A nanobody against a bacterial acyl carrier protein

The surface this nanobody covers on its target, a bacterial acyl carrier protein, spans several helical stretches and the loops between them. It mixes acidic side chains with hydrophobic patches and exposed backbone. Every structure and binding effect described here is a computational prediction, with nothing measured.

The target sequence: MGNNKSLFLENRIKIIIAGALCIEKDKVKNDALLDKDLGADYLDKAIIQMNLEDEFCIVIPDKDIADKNKVSEIVDYIKKRTHVTVSR

The starting nanobody: QVQLVESGGGSVQAGGSLRLSCAASGVTSNVPRQGWFRQAPGKQREFVAAILRMTGSPYYADSVKGRFTITRDNAKNTMYLQMDSLKPEDTAVYYCNAVRRPDGGEREDYWGQGTQVTVSS

Backbone model:
Amino acid sequence: MGNNKSLFLENRIKIIIAGALCIEKDKVKNDALLDKDLGADYLDKAIIQMNLEDEFCIVIPDKDIADKNKVSEIVDYIKKRTHVTVSR
Amino acid sequence: QVQLVESGGGSVQAGGSLRLSCAASGVTSNVPRQGWFRQAPGKQREFVAAILRMTGSPYYADSVKGRFTITRDNAKNTMYLQMDSLKPEDTAVYYCNAVRRPDGGEREDYWGQGTQVTVSS
């Protein structure tokens, strides 16, 4: 039996990325690069960051996310932040 | 494939208001982001405001937050920038921009020809 919390979180992150780029969610694969594979520019990345902050109710310092370009890196970062900073 | 025409620029005294319009025509499907950029003489083009087509959510440069408002009228296929509390530092040529992502194609950027905004002391 899998852990549905992790899959649910990953899905929310991918919806945010797909929505900001106006692409099909299925194109947002874990190994995809935001710039090279999904066509994001610097403004798209800033918008994704702001939408992630709003969705998960966190503040993401630029230094934490500036060099993350792979979808799985973003997913792993948010998983870490929501397990550490969110009290359930 | 996308044509963008700006209007509404002009001269105004500091503290005044202007409203820019950007009418889009041609192939307007698959346009996830539209926005405004500006360029003062001798400076690089800088981001002003953007709006996402899917959500209608606006985004602003820090220098204009609280003073500028971006909106979109889907029926007229027109984007607006309401500029209030204008400062001399807002003097620039303002360009509208559209980002198009055709299915199976590469990202395309479209730009209008620009409209001059001049804010005098």

Residues are numbered sequentially along each chain, without an antibody numbering scheme. Each variant is compared with the template, meaning the best design so far.

Q: Would glycine in place of the binder's Ser57 make it bind any differently from the template?

A: Yes, it is predicted to bind more weakly. Neither residue keeps a steady contact with the target from this position in CDR2, so contacts do not explain the loss. Glycine may simply make the loop too flexible.

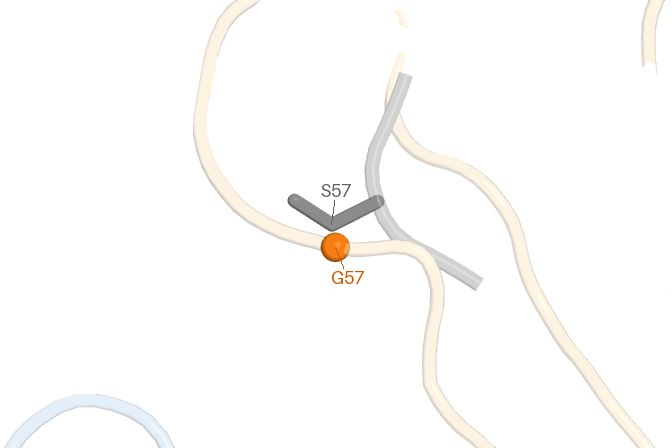
Glycine in place of Ser57, with no target residue near enough to draw; close-ups show the old side chain in gray, the new in orange and target residues in blue. Each close-up shows one of several predicted models, with close polar atoms joined by dashes; the text goes by what most predictions agree on, which may be fewer bonds.

Q: What does glycine in place of Asn30 do to the nanobody's binding?

A: It impairs predicted binding. This CDR1 position has no lasting contact with the target before or after, so any cause is probably indirect. The starting design remains the template.

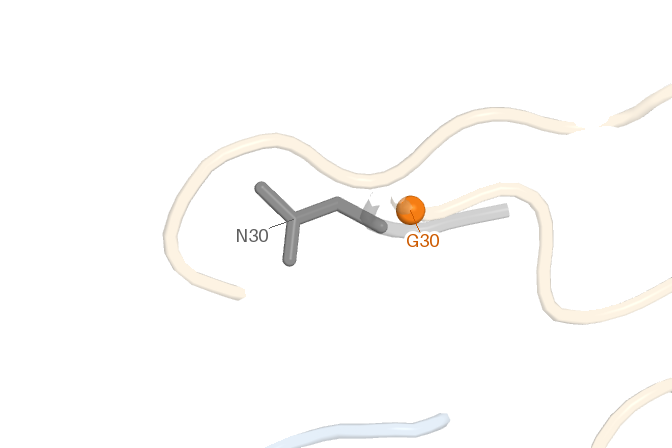
Glycine in place of Asn30, with no target residue close enough to show.

Q: Do isoleucine in place of Pro32, methionine in place of Tyr59 and leucine in place of Arg101 together favour binding or disfavour it?

A: They strongly disfavour it in the prediction, which finds no reliable way to seat the variant. In the template, Pro32 of CDR1 rests on the target's Leu21 and Cys22. Tyr59 of CDR2 lies against the target's Ile47 and Met50 and hydrogen bonds to Asn51. Arg101 of CDR3 forms a salt bridge with the target's Asp44 and hydrogen bonds to the backbone of Leu21 and Gly39. The new hydrophobic side chains cannot supply those polar links, though no single replacement can be blamed.

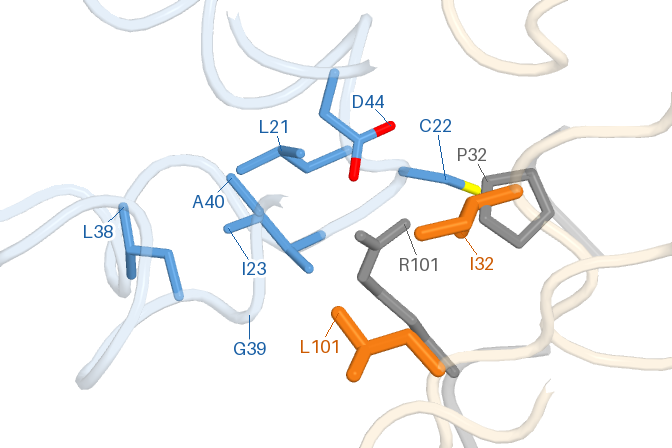
Leucine in place of Arg101 and isoleucine in place of Pro32, laid onto the earlier pose near the target's Leu21, Cys22, Gly39 and Asp44.

Q: Could proline in place of Ser29, glycine in place of Asn30 and tyrosine in place of Pro32 give the binder a tighter hold?

A: Yes, the modelled hold is tighter. Of these CDR1 positions, only 32 steadily touches the target. Tyrosine keeps proline's contacts with the target's Leu21 and Cys22 and adds a hydrogen bond to Asp44. Meanwhile, the binder's Arg101 gains contact with Ile23 but loses its bonds to Gly39 and Asp44.

A ring tipped with a hydroxyl suits a hydrophobic patch beside an acid, so tyrosine is a plausible contributor, especially as Gly30 alone did worse. Still, the gain belongs to the group, and all three replacements enter the template.

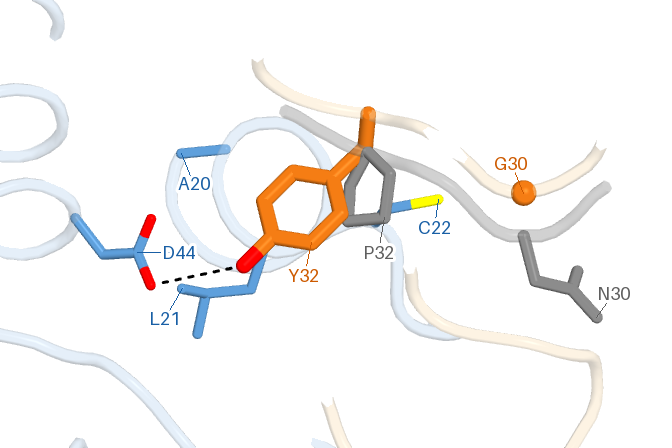
Tyrosine in place of Pro32 and glycine in place of Asn30, with the target's Ala20, Leu21, Cys22 and Asp44.

Q: Is threonine in place of Arg107 deleterious to binding?

A: No, it is predicted to be advantageous. In the template, this CDR3 arginine forms salt bridges with the target's Asp41 and Asp44 and hydrogen bonds to the backbone of Gly39. Threonine merely sits against Gly39. However, the binder's Arg101 recovers its hydrogen bond to Gly39 and gains contact with Leu21, while its Met54 gains contact with Cys22.

Perhaps the two arginines were competing for the same stretch of target, and a shorter side chain lets Arg101 settle. Thr107 is carried forward.

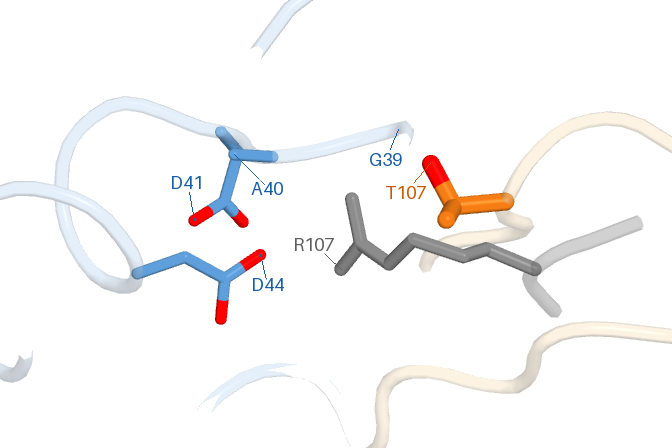
Threonine in place of Arg107, beside the target's Gly39, Ala40, Asp41 and Asp44.

Q: What does serine in place of Gly105 do to the strength of the complex?

A: Nothing notable, according to the prediction. The CDR3 glycine has no steady target contact, and serine only grazes the target's Asp37, Leu38 and Gly39, apparently too lightly to matter. The template keeps glycine.

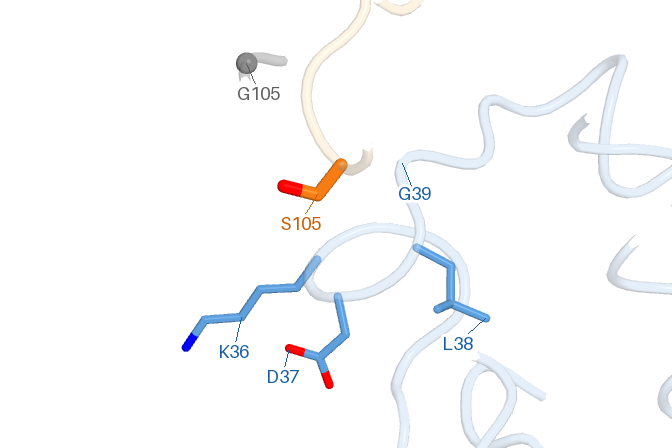
Serine in place of Gly105 near the target's Asp37, Leu38 and Gly39, with the old binder laid onto the new pose.

Q: Would methionine in place of Tyr59, on its own, change how the nanobody binds?

A: Yes, the computed binding is weaker. Methionine still lies against the target's Ile47 and Met50 and also reaches Ala46, but tyrosine's contact and hydrogen bond with Asn51 are gone. The binder's Arg101 also loses its packing against Leu21. This helix seems to favour a side chain that both covers its hydrophobic face and meets its polar asparagine, so Tyr59 stays.

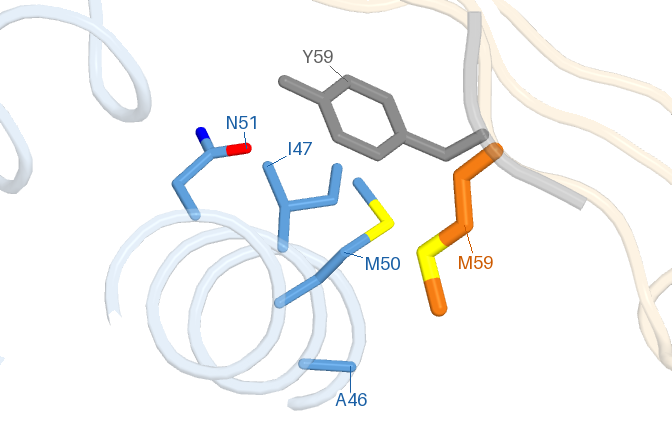
Methionine in place of Tyr59, with the target's Ala46, Ile47, Met50 and Asn51.

Q: How does leucine in place of Gly104 affect binding?

A: It enhances binding in the model. Where the CDR3 glycine had no steady contact, leucine nestles against the target's Ile23, Lys27 and Leu38. The binder's Arg101 gives up its contact with Ile23 and gains a hydrogen bond to the backbone of Leu38.

Isoleucine, leucine and the hydrocarbon stem of a lysine make a natural seat for a nonpolar side chain, and covering it probably accounts for the gain. Leu104 joins the template.

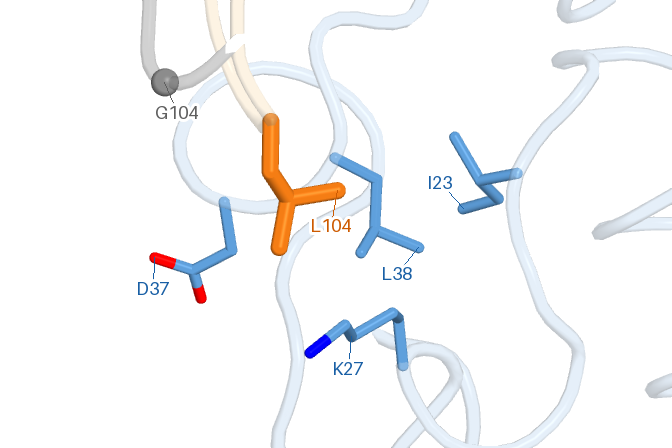
Leucine in place of Gly104 among the target's Ile23, Lys27 and Leu38, with the old binder laid onto the new pose.

Q: Do leucine in place of Met54, threonine in place of Pro58 and serine in place of Gly105 favour binding or disfavour it?

A: Together they are predicted to disfavour it. In CDR2, Met54 touches the target's Gly19 and Cys22, whereas leucine reaches only Cys22. Position 58 has no steady target contact either way. In CDR3, Gly105 now skims the target from Lys36 to Gly39, and serine leans on Asp37. Losing proline's rigidity could matter, but this variant cannot separate the causes, and none of its replacements is kept.

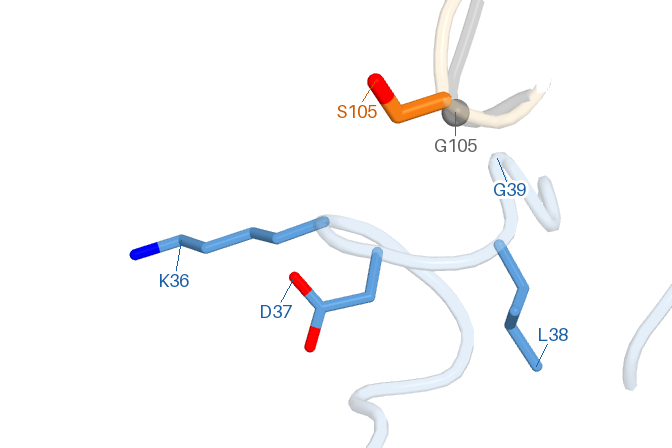
Serine in place of Gly105, beside the target's Lys36, Asp37, Leu38 and Gly39.

Q: Could leucine in place of Met54, by itself, tighten the binder's hold?

A: No, the predicted hold stays similar. Leucine again keeps the contact with the target's Cys22 and loses the one with Gly19, which therefore seems dispensable. The previous loss more likely came from the other replacements or from the combination. Met54 remains in the template.

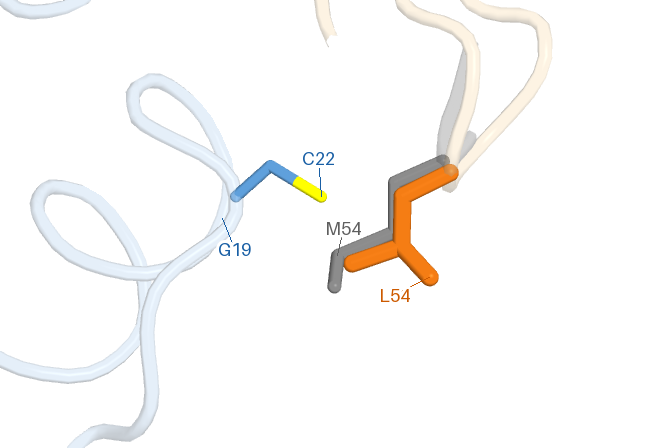
Leucine in place of Met54, with the target's Gly19 and Cys22.

Q: Is tryptophan in place of Ala50 deleterious to binding?

A: Yes, it is predicted to be severely deleterious, and no convincing bound arrangement emerges. This CDR2 alanine only brushes the target's Leu43, which the binder's Arg33 and framework Phe47 already contact. A light touch need not mean spare room, and the bulky indole probably cannot fit between the two proteins.

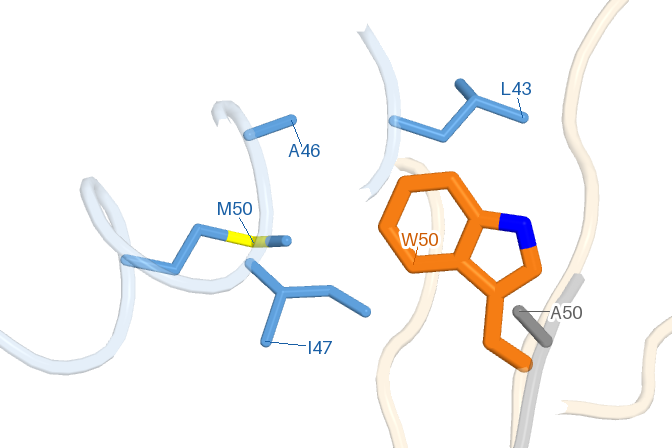
Tryptophan in place of Ala50, with the target's Leu43, Ala46, Ile47 and Met50.

Q: What does serine in place of Arg101 do to the strength of the complex?

A: It greatly weakens the modelled complex. In the template, Arg101 hydrogen bonds to the target's backbone at Leu21, Leu38 and Gly39 and again forms a salt bridge with Asp44. Serine makes only glancing contact with Leu21 and Cys22. The binder shifts, bringing its Pro102 against Gly39, and its Leu104 comes away from Ile23, Lys27 and Leu38.

Arginine's long reach and spread of hydrogen bond donors appear to tie these parts of the target to CDR3. Neither serine nor the leucine tried earlier can offer that.

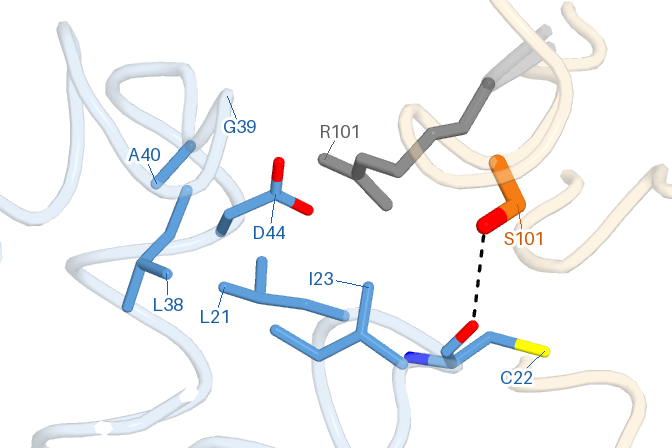
Serine in place of Arg101, with the target's Leu21, Cys22, Leu38, Gly39 and Asp44.

Q: Would leucine in place of Arg33 leave the nanobody binding any differently?

A: Yes, it is expected to bind far more weakly, with no dependable placement on the target. Arg33 in CDR1 forms salt bridges with the target's Asp41 and Asp44 while lying against Leu43. Leucine could in principle supply nonpolar contact, but it has no charge to offer the acids.

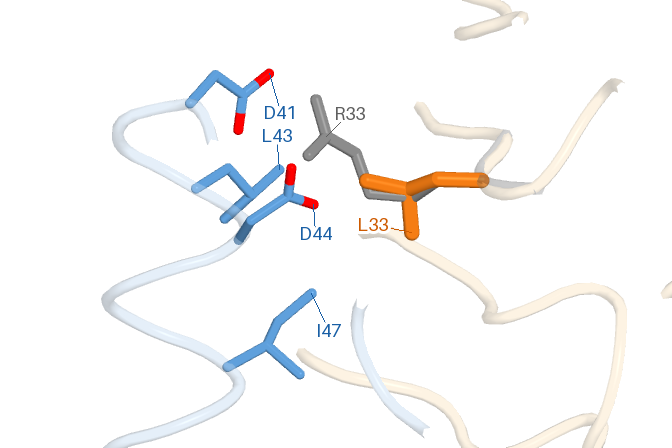
Leucine in place of Arg33, laid onto the earlier pose near the target's Asp41, Leu43 and Asp44.

Q: What does glycine in place of Arg33 do to binding?

A: It severely impairs predicted binding, and the position of the binder is again uncertain. Glycine offers neither the salt bridges to the target's Asp41 and Asp44 nor the contact with Leu43. Since a hydrophobic side chain and no side chain both fare badly, the missing positive charge is the likeliest shared cause.

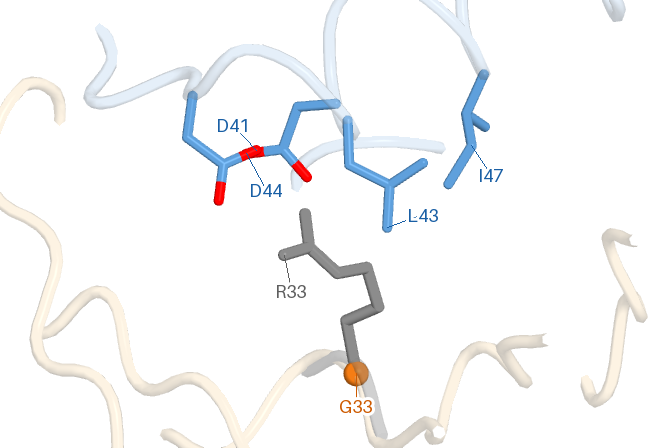
Glycine in place of Arg33, laid onto the earlier pose beside the target's Asp41, Leu43, Asp44 and Ile47.

Q: Does leucine in place of Tyr32 favour binding or disfavour it?

A: The prediction disfavours it heavily. Tyrosine lies against the target's Leu21, Cys22 and Asp44 and hydrogen bonds to that aspartate, while leucine retains only Cys22. The binder's Thr107 also trades its packing against Gly39 for a hydrogen bond to that residue's backbone. Leucine seems to lack the reach and polarity to span this site.

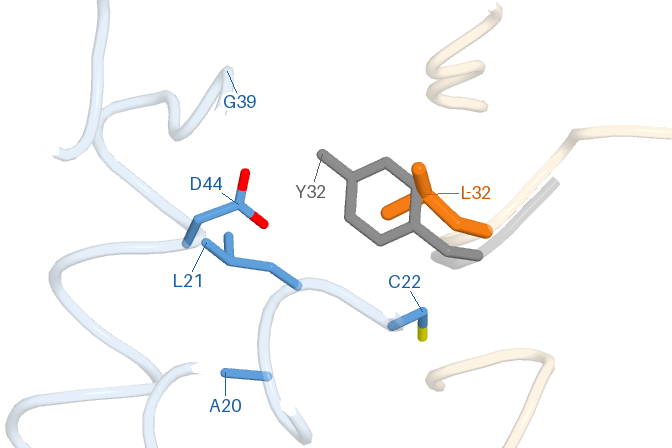
Leucine in place of Tyr32, with the target's Leu21, Cys22, Gly39 and Asp44.

Q: Could phenylalanine in place of Tyr32 give the binder a tighter hold?

A: No, the computed hold is far looser, and no trustworthy binding position is found. Phenylalanine keeps the ring and lacks only the hydroxyl, which points to the hydrogen bond with the target's Asp44 as important. The starting design did dock with proline here, so this dependence may be particular to the remodelled loops.

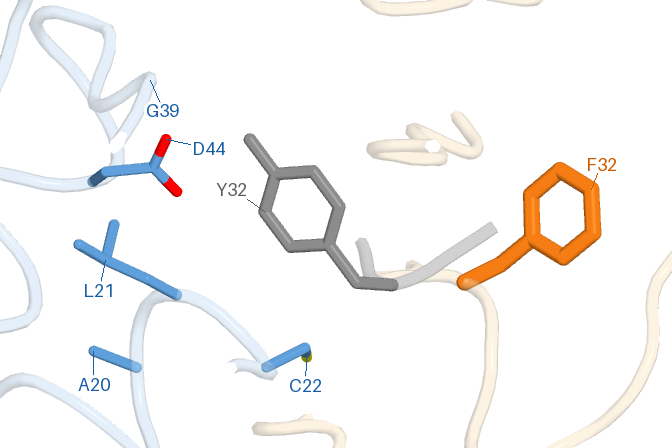
Phenylalanine in place of Tyr32, with the target's Ala20, Leu21, Cys22 and Asp44.

The best design overall carries Pro29, Gly30, Tyr32, Leu104 and Thr107. It is predicted to bind far better than the starting nanobody, with a confidently modelled interface.

Its sequence: QVQLVESGGGSVQAGGSLRLSCAASGVTPGVYRQGWFRQAPGKQREFVAAILRMTGSPYYADSVKGRFTITRDNAKNTMYLQMDSLKPEDTAVYYCNAVRRPDLGETEDYWGQGTQVTVSS

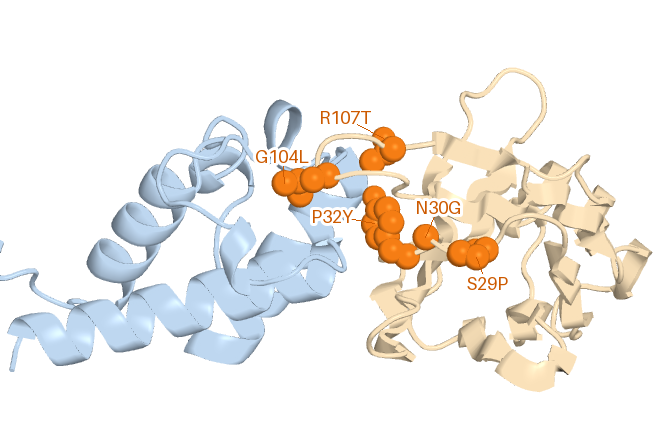
The final complex, with the target in pale blue, the binder in pale orange and side chains that differ from the start as orange spheres.

The predictions favour a binder organised around the target's Asp44. They call for arginine at binder position 33 to pair with Asp41 and Asp44, arginine at 101 to link Asp44 with the backbone of Leu21, Leu38 and Gly39, and tyrosine at 32 to cover Leu21 and Cys22 while hydrogen bonding to the same acid.

Around that centre, they favour leucine at 104 for the target's Ile23, Lys27 and Leu38, and tyrosine at 59 for Ile47, Met50 and Asn51. Methionine and leucine serve about equally at 54, against Cys22. The binder's Phe47 and Leu52 cover Leu43 and Ile47, though neither was varied. Also untested is its Asp109, which sits near the like charge of the target's Asp41.

The predictions argue against a bulky side chain at 50, glycine at 57, and stripping the polar groups from Tyr32, Arg33, Tyr59 or Arg101. They also prefer threonine to arginine at 107, so even on this acidic surface, where a positive charge sits appears to matter more than how many the binder carries.